Designing a minibinder against a Shewanella protein

The target is a Shewanella protein containing an NADH:ubiquinone oxidoreductase intermediate-associated protein 30 domain. Its binding site spans several strands, a helical segment and neighbouring loops.

Target sequence, possibly one domain of the full protein: MSHPGHWQIINDGVMGGRSQSQLSEVVGEGQPHKLRFSGKVSLENNGGFASVSRTLNQEEQHLVQQGSPNRINLSALGDGKRYQLRLKVLKQGQLVGYKANFATQTAKEQHWSFAPEDFIETFRGSDYPDRPHPDFTQLVAVGLLIGEGQAGEFELQLNHLGFQ

Starting binder, a helical design of 74 residues: MSLRERFSERRLREYLRSTVRDLEEPNGEEALAEILEGYPAMKRQFADVLGISVSEFERLDYEELVRRLAEVAR

Computed backbone of the complex, before any changes:
Amino acid sequence: MSHPGHWQIINDGVMGGRSQSQLSEVVGEGQPHKLRFSGKVSLENNGGFASVSRTLNQEEQHLVQQGSPNRINLSALGDGKRYQLRLKVLKQGQLVGYKANFATQTAKEQHWSFAPEDFIETFRGSDYPDRPHPDFTQLVAVGLLIGEGQAGEFELQLNHLGFQ
Amino acid sequence: MSLRERFSERRLREYLRSTVRDLEEPNGEEALAEILEGYPAMKRQFADVLGISVSEFERLDYEELVRRLAEVAR
């Protein structure tokens, strides 16, 4: 996996929240593409989260459809806070959401390998752990979210996100 | 504390108009999903504003949900 798609920020400001976040991409000649997700989570005005999301580009979609991956690999330099890896998967003509939590350690690069079984289906804030796990060959979008009342500054540097 | 308890009628409508505007964007349904994951209590607050149960809220088609929020916001 050489180049991820375009990430978009979705924060609680849509609903009047005050969380702030920034997304930085470092793209240089001969250097890997890095993503830095940072900001400050605020609990004001019923807020308390920040997130980023992207749709898989055509190359990635072909990769997951042809390669039938059963792992999503993630490497990140964390800050000791907890994050979610979120998926949107096409299932019978509908986009279905999933989440998997991962915990980071301050100033430590960590590696995670997520199987379909690590994800729980979600819909409008409800979890459905007894429903089938995601089919990675039908993956449409990936995202990252920080919430769970974790007020304050956060920083996650995403060094790798790939399919195996 | 519910949205109706936090706001005067005028401020509630202003808040809901802004919310509806954002939900009408092409990525609105994804934004709602992220909001409700990040702040699950907001689901109950939206259901309260609409005068429906949380179960009814989950069963509403997205376009109907947005339309009904827009009606409250008028």

In the starting complex, binder Y15, D22 and I35 gather around a hydrophobic patch made of target V14, M15 and F49, while binder Y39 reaches the loop carrying target N46. Binder E34 and E37 face the positive charges of target R86 and K99, and binder L36, K43, F57, E58 and L60 hold the target loop running from R124 to Y128.

All structures and binding outcomes here are computational predictions, not measurements. Each variant is built on, and compared with, the best design so far, called the incumbent. Substitutions always refer to the binder.

The variant E34R/E37M scores far below the starting design. Both helix 2 glutamates originally form salt bridges with target R86, and E37 also pairs with target K99. The variant cannot be placed confidently on the target, so its contacts are unknown. Removing negative charges and adding a positive one beside these basic residues is a likely cause.

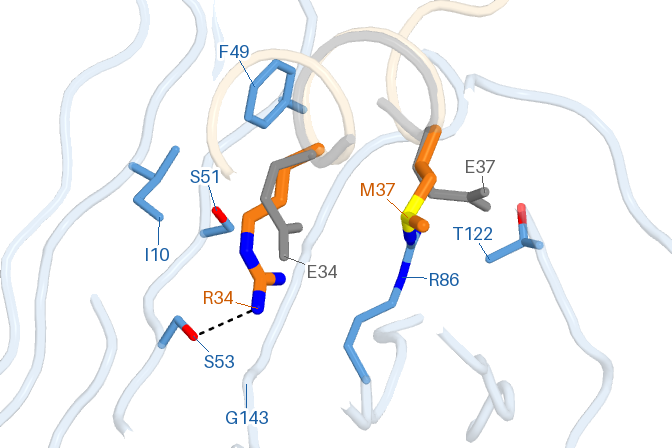
E34R and E37M near target I10, F49 and R86, with old side chains in gray, new ones in orange and target residues in blue. Dashes in these pictures mark polar contacts in a single prediction; the text counts only contacts that most of the models share.

Y15V/F57Q/Y62Q is predicted to weaken binding greatly. In the starting design, Y15 on helix 1 lies against target M15 and hydrogen bonds to its backbone, F57 on helix 4 rests on target R124, and Y62 on helix 5 grazes that arginine. No reliable arrangement emerges for the variant. Lost aromatic surface may be responsible, though the substitutions cannot be judged separately.

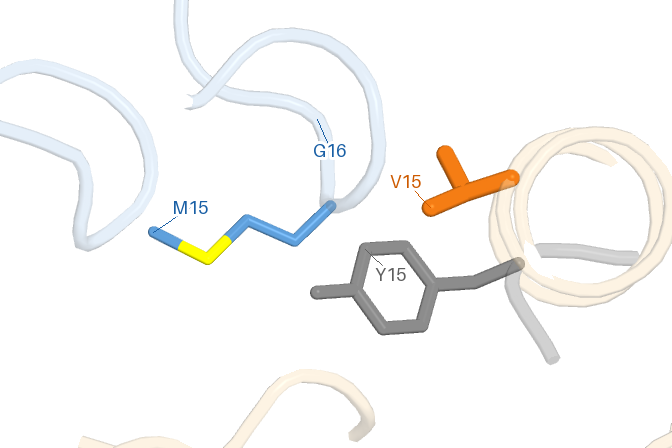
Y15V beside target M15 and G16.

A33Q/Y39N is predicted to bind better and becomes the incumbent. On helix 2, A33 only brushes target R86 and K88, whereas Q33 lies against target F123 and R124 and hydrogen bonds to the R124 backbone. In the following binder loop, N39 bonds to the backbone of target N46, the residue the tyrosine also engaged, and touches target M15. Binder E34 gains a hydrogen bond to target S51. Amide side chains suit exposed loop backbone, so either substitution could contribute.

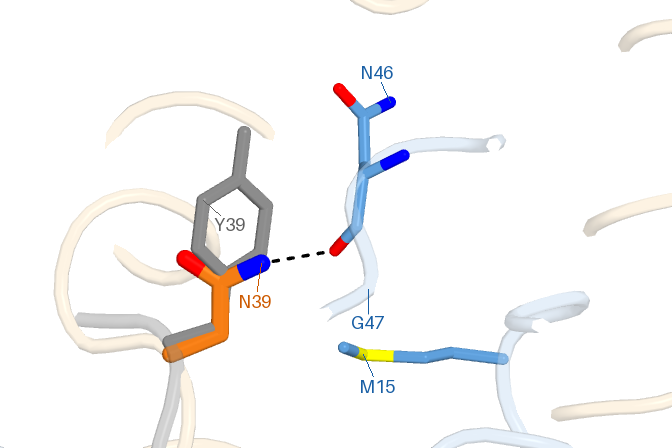
Y39N with target M15, N46 and G47.

K43D/L60M is expected to hurt considerably. K43 on helix 3 donates hydrogen bonds to target S126 and the backbone of target R124, but the shorter aspartate hardly reaches either. Binder loop position 60 keeps its backbone bond to R124 as methionine. This points to the missing lysine, although binder E34 and N39 also lose their newly gained contacts with target S51 and M15.

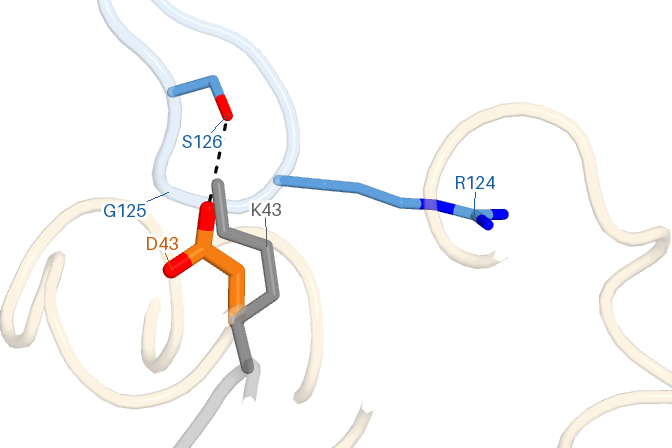
K43D beside target R124, G125 and S126.

With D22Y/L32G/Q33W, the design is predicted to bind far worse. Beforehand, D22 on helix 1 touches target V14, L32 on helix 2 skims target R124, and Q33 bonds to that arginine's backbone. The variant has no dependable placement. Glycine may destabilize the helix, or the large rings may crowd the interface, but neither idea can be checked against new contacts.

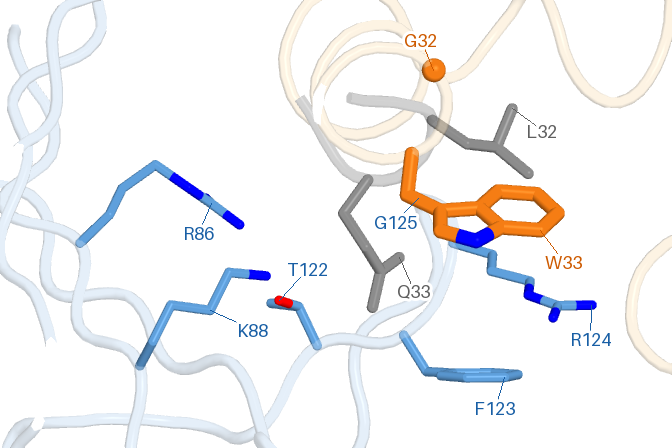
Q33W and L32G near target R86, K88, F123 and R124.

E58Q/Y62F is predicted to strengthen binding, and both substitutions are carried forward. On helix 4, Q58 preserves the glutamate's hydrogen bonds to target S126 and Y128, while also settling against target F123 and bonding to its backbone. Glutamine can donate hydrogen bonds as well as accept them, which plausibly explains the gain. Binder position 62 remains in marginal contact with target R124, though an effect there cannot be excluded.

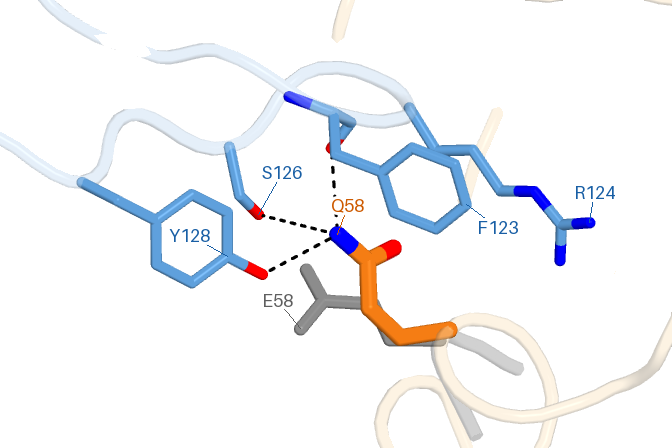
E58Q with target F123, R124, S126 and Y128.

R6I/D22M/M42L scores above the incumbent and replaces it. Where D22 touches only target V14, M22 covers both V14 and M15, a sensible match of flexible nonpolar side chain to hydrophobic patch. The other substitutions give up contact: binder loop position 6 loses its hydrogen bond to target N45, and position 42 on helix 3 draws back from target M15 and N46.

Elsewhere, binder F7 gains contact with target N46, binder R11 bonds to target N45, and binder Y15 switches its hydrogen bond from the target M15 backbone to N46. Binder T19 and E30 lose interactions with target V14 and I10, respectively. The benefit could come from the methionine, this rearrangement, or both.

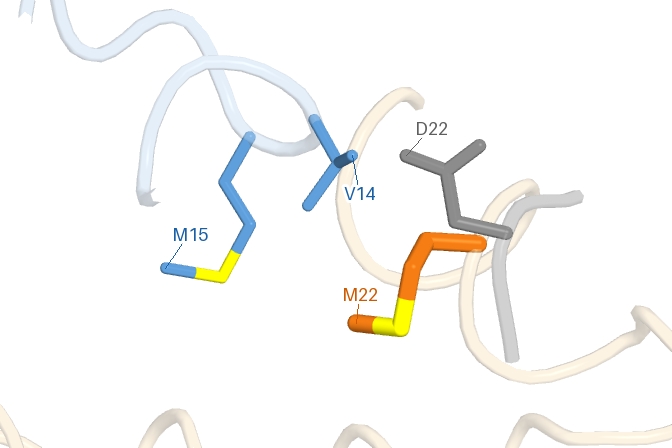
D22M beside target V14 and M15.

A31L/G38I/L65W is predicted to diminish binding sharply. On helix 2, L31 makes less contact with target I10 than alanine does, while I38 presses against target F49 and L145, which glycine only skirts. On helix 5, W65 loses the leucine's faint contact with target R124. Binder F7 and Y15 both let go of target N46, suggesting that added bulk shifts the binder away from that loop.

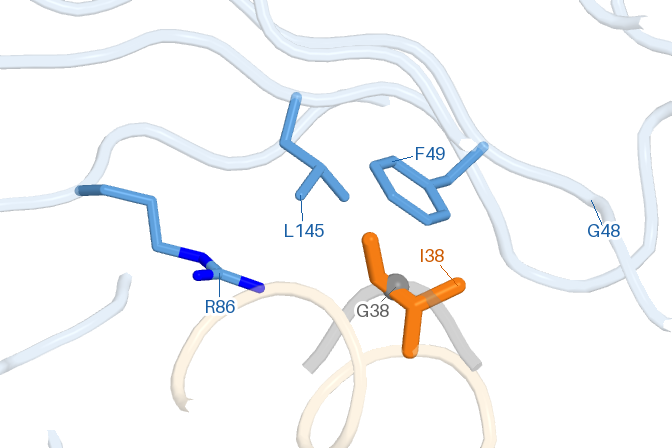
G38I among target G48, F49, R86 and L145.

M22H/I35F scores far below the incumbent. H22 adds a hydrogen bond to the target V14 backbone but gives up target M15. F35 on helix 2 retains the isoleucine's contacts with target M15 and F49 and extends to target D12. Despite some gains elsewhere, binder F7, R11 and Y15 lose interactions with target N45 and N46. The rings may fit locally only by displacing other parts of the interface.

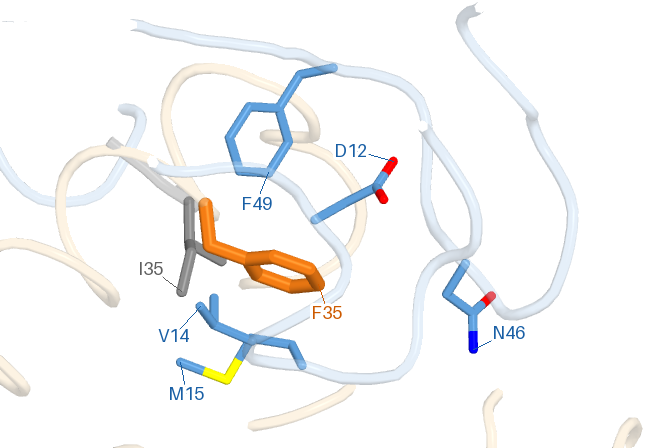
I35F near target D12, V14, M15 and F49.

E29D/E37S, both on helix 2, is expected to hurt. Position 29 has no lasting target contact in either form. E37 stretches across target Q84, R86, K99 and L145, with a hydrogen bond to Q84 and a salt bridge to K99, whereas serine offers just a hydrogen bond to R86. The glutamate's reach and charge appear to outweigh any repulsion from nearby target D127.

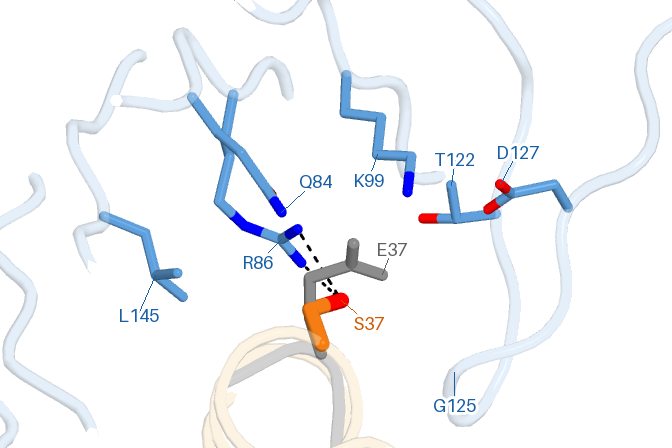
E37S with target Q84, R86, K99, D127 and L145.

The variant F7L/R11E is predicted to bind worse. F7, in the loop before helix 1, lies against target N45 and N46, and R11 on that helix hydrogen bonds to N45. Neither replacement keeps a consistent target contact, and binder Y15 also parts from N46. A looser hold on this target loop is a reasonable explanation.

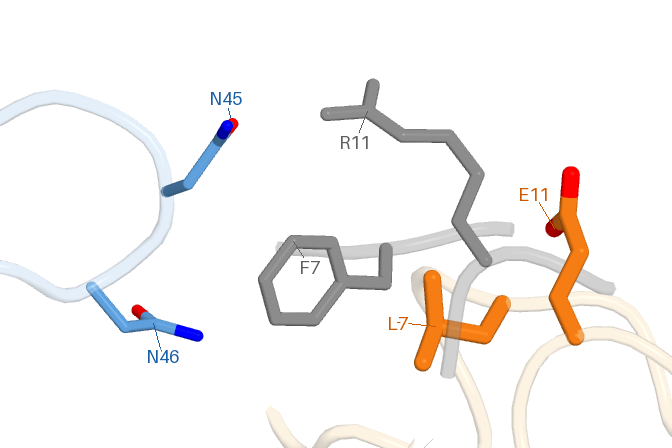
F7L and R11E near target N45 and N46.

Q45Y/F57M is predicted to weaken binding substantially. Q45 on helix 3 hydrogen bonds to target N46, while tyrosine finds no stable partner on the target. M57 keeps the backbone bond to target R124 but lacks the ring's contact with it. Binder F7 and Y15 lose N46 as well. Both target loops are affected, so either substitution may matter.

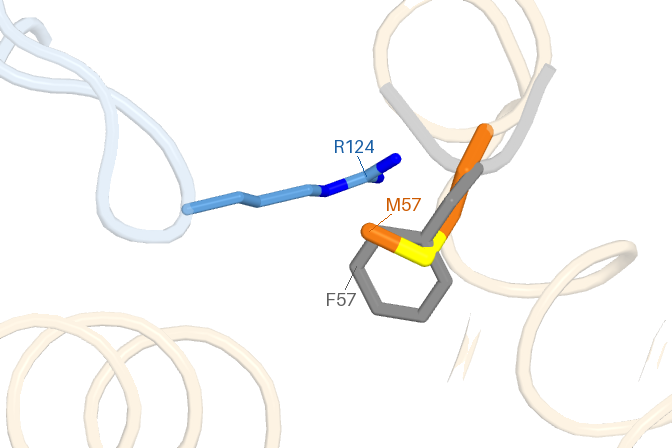
F57M beside target R124.

E37A/A70R scores below the incumbent. Position 70 on helix 5 has no persistent target contact before or after. A37 gives up the hydrogen bond to target Q84 and the salt bridge to target K99, leaving only glancing contacts, and binder E34 sits less closely against target R86. As with serine, a short neutral side chain seems a poor stand-in for this glutamate.

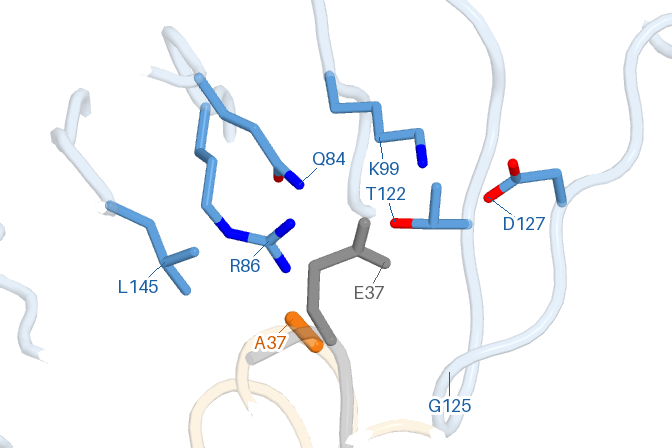
E37A with target Q84, R86, K99 and L145.

R11K/S18Q scores about level with the incumbent, which stays in place. Both positions lie on helix 1. K11 loses the arginine's hydrogen bond to target N45. Q18 keeps the serine's contact with target M15, adds target V14 and bonds to the target G13 backbone. The gain and loss may cancel, or neither may count for much.

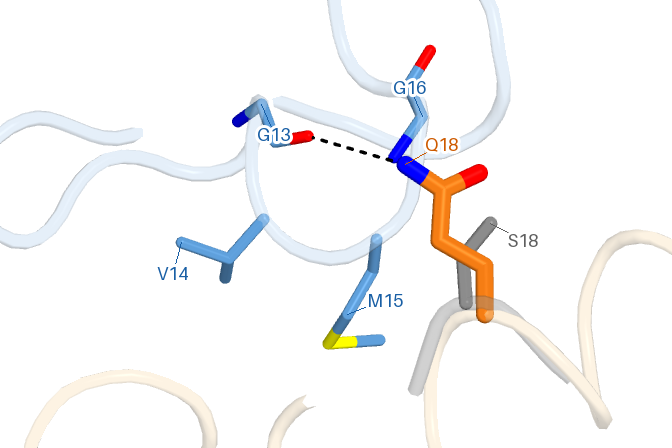
S18Q near target G13, V14, M15 and G16.

E34D/L36F is expected to hurt a great deal. On helix 2, D34 retains contact with target I10 and the salt bridge to target R86, adding contact with target L145 and a hydrogen bond to target S51. F36 rests on target R124, as leucine does. These local contacts do not explain the result. Binder F7, R11 and Y15 lose interactions with target N45 and N46, which may reflect a wider shift.

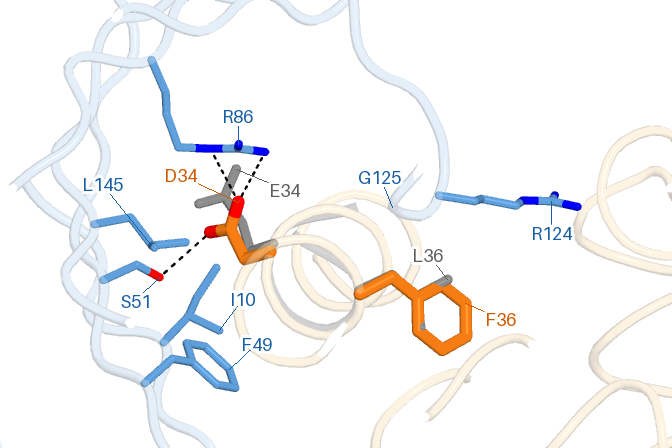
E34D and L36F with target I10, S51, R86, R124 and L145.

F7L/Q33R is predicted to diminish binding greatly. L7 again fails to keep the phenylalanine's contacts with target N45 and N46, and binder R11 and Y15 lose their bonds to that loop. R33 still touches target F123 but leaves target R124, bonding instead to the target L95 backbone. Both variants containing F7L fare worse, which suggests that the ring is useful, although neither isolates it.

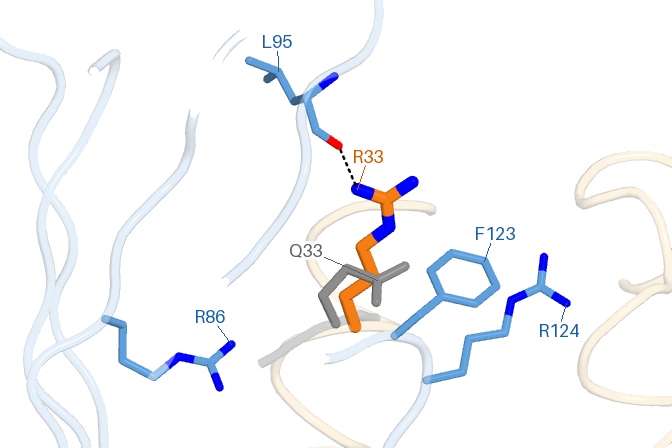
Q33R among target R86, L95, F123 and R124.

With E37M/N39D, the design is predicted to bind much worse. M37 lies against target R86 and T122 but cannot reproduce the glutamate's polar links to target Q84 and K99, so length alone seems insufficient. D39 loses the bond to the target N46 backbone, perhaps because aspartate lacks asparagine's side-chain donor.

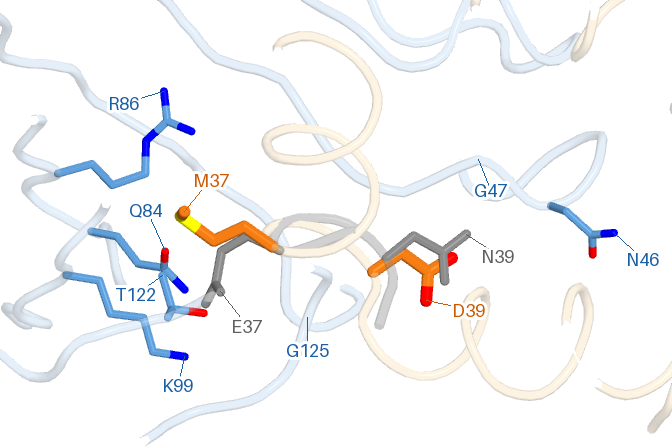
E37M and N39D near target N46, Q84, R86, K99 and T122.

The best design overall carries R6I/D22M/A33Q/Y39N/M42L/E58Q/Y62F. It scores far above the starting design, and its interface is predicted with confidence.

Final sequence: MSLREIFSERRLREYLRSTVRMLEEPNGEEALQEILEGNPALKRQFADVLGISVSEFQRLDFEELVRRLAEVAR

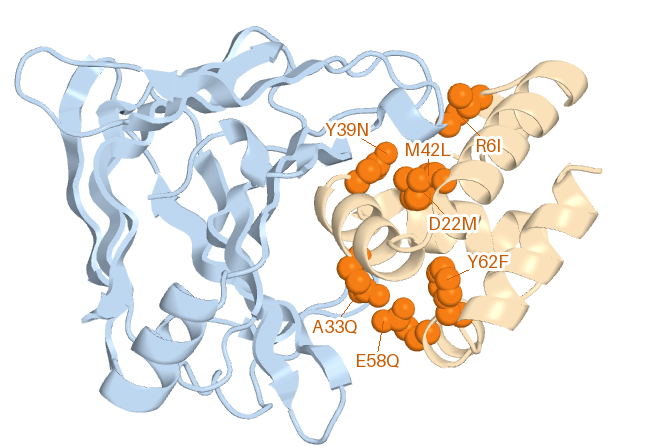
The whole final complex, with the target in pale blue, the binder in pale orange and side chains that differ from the start as orange spheres.

The predictions favor a binder that holds both target loops while matching the charged and hydrophobic surfaces of the site. Because substitutions come in groups, the preferences at single positions are inferences. On helix 2, glutamates at 34 and 37 suit target R86, K99 and Q84. Around target V14, M15 and F49, the favored binder residues are aromatic Y15 and nonpolar M22 and I35.

For the target loop from F123 to Y128, the predictions favor hydrogen bond donors at binder Q33, K43 and Q58, with binder L36 and F57 lying against target R124. For target N45 and N46, they favor rings at binder 7 and 15 and amides at 39 and 45. Binder R11 also bonds there, but lysine is tolerated alongside S18Q.

The changes to avoid are removing or reversing the charges at binder 34, 37 and 43, replacing donors with acids, and adding bulk at 31, 35, 36 or 38. A new local contact deserves particular caution when it comes with a looser modelled grip on target N45 and N46.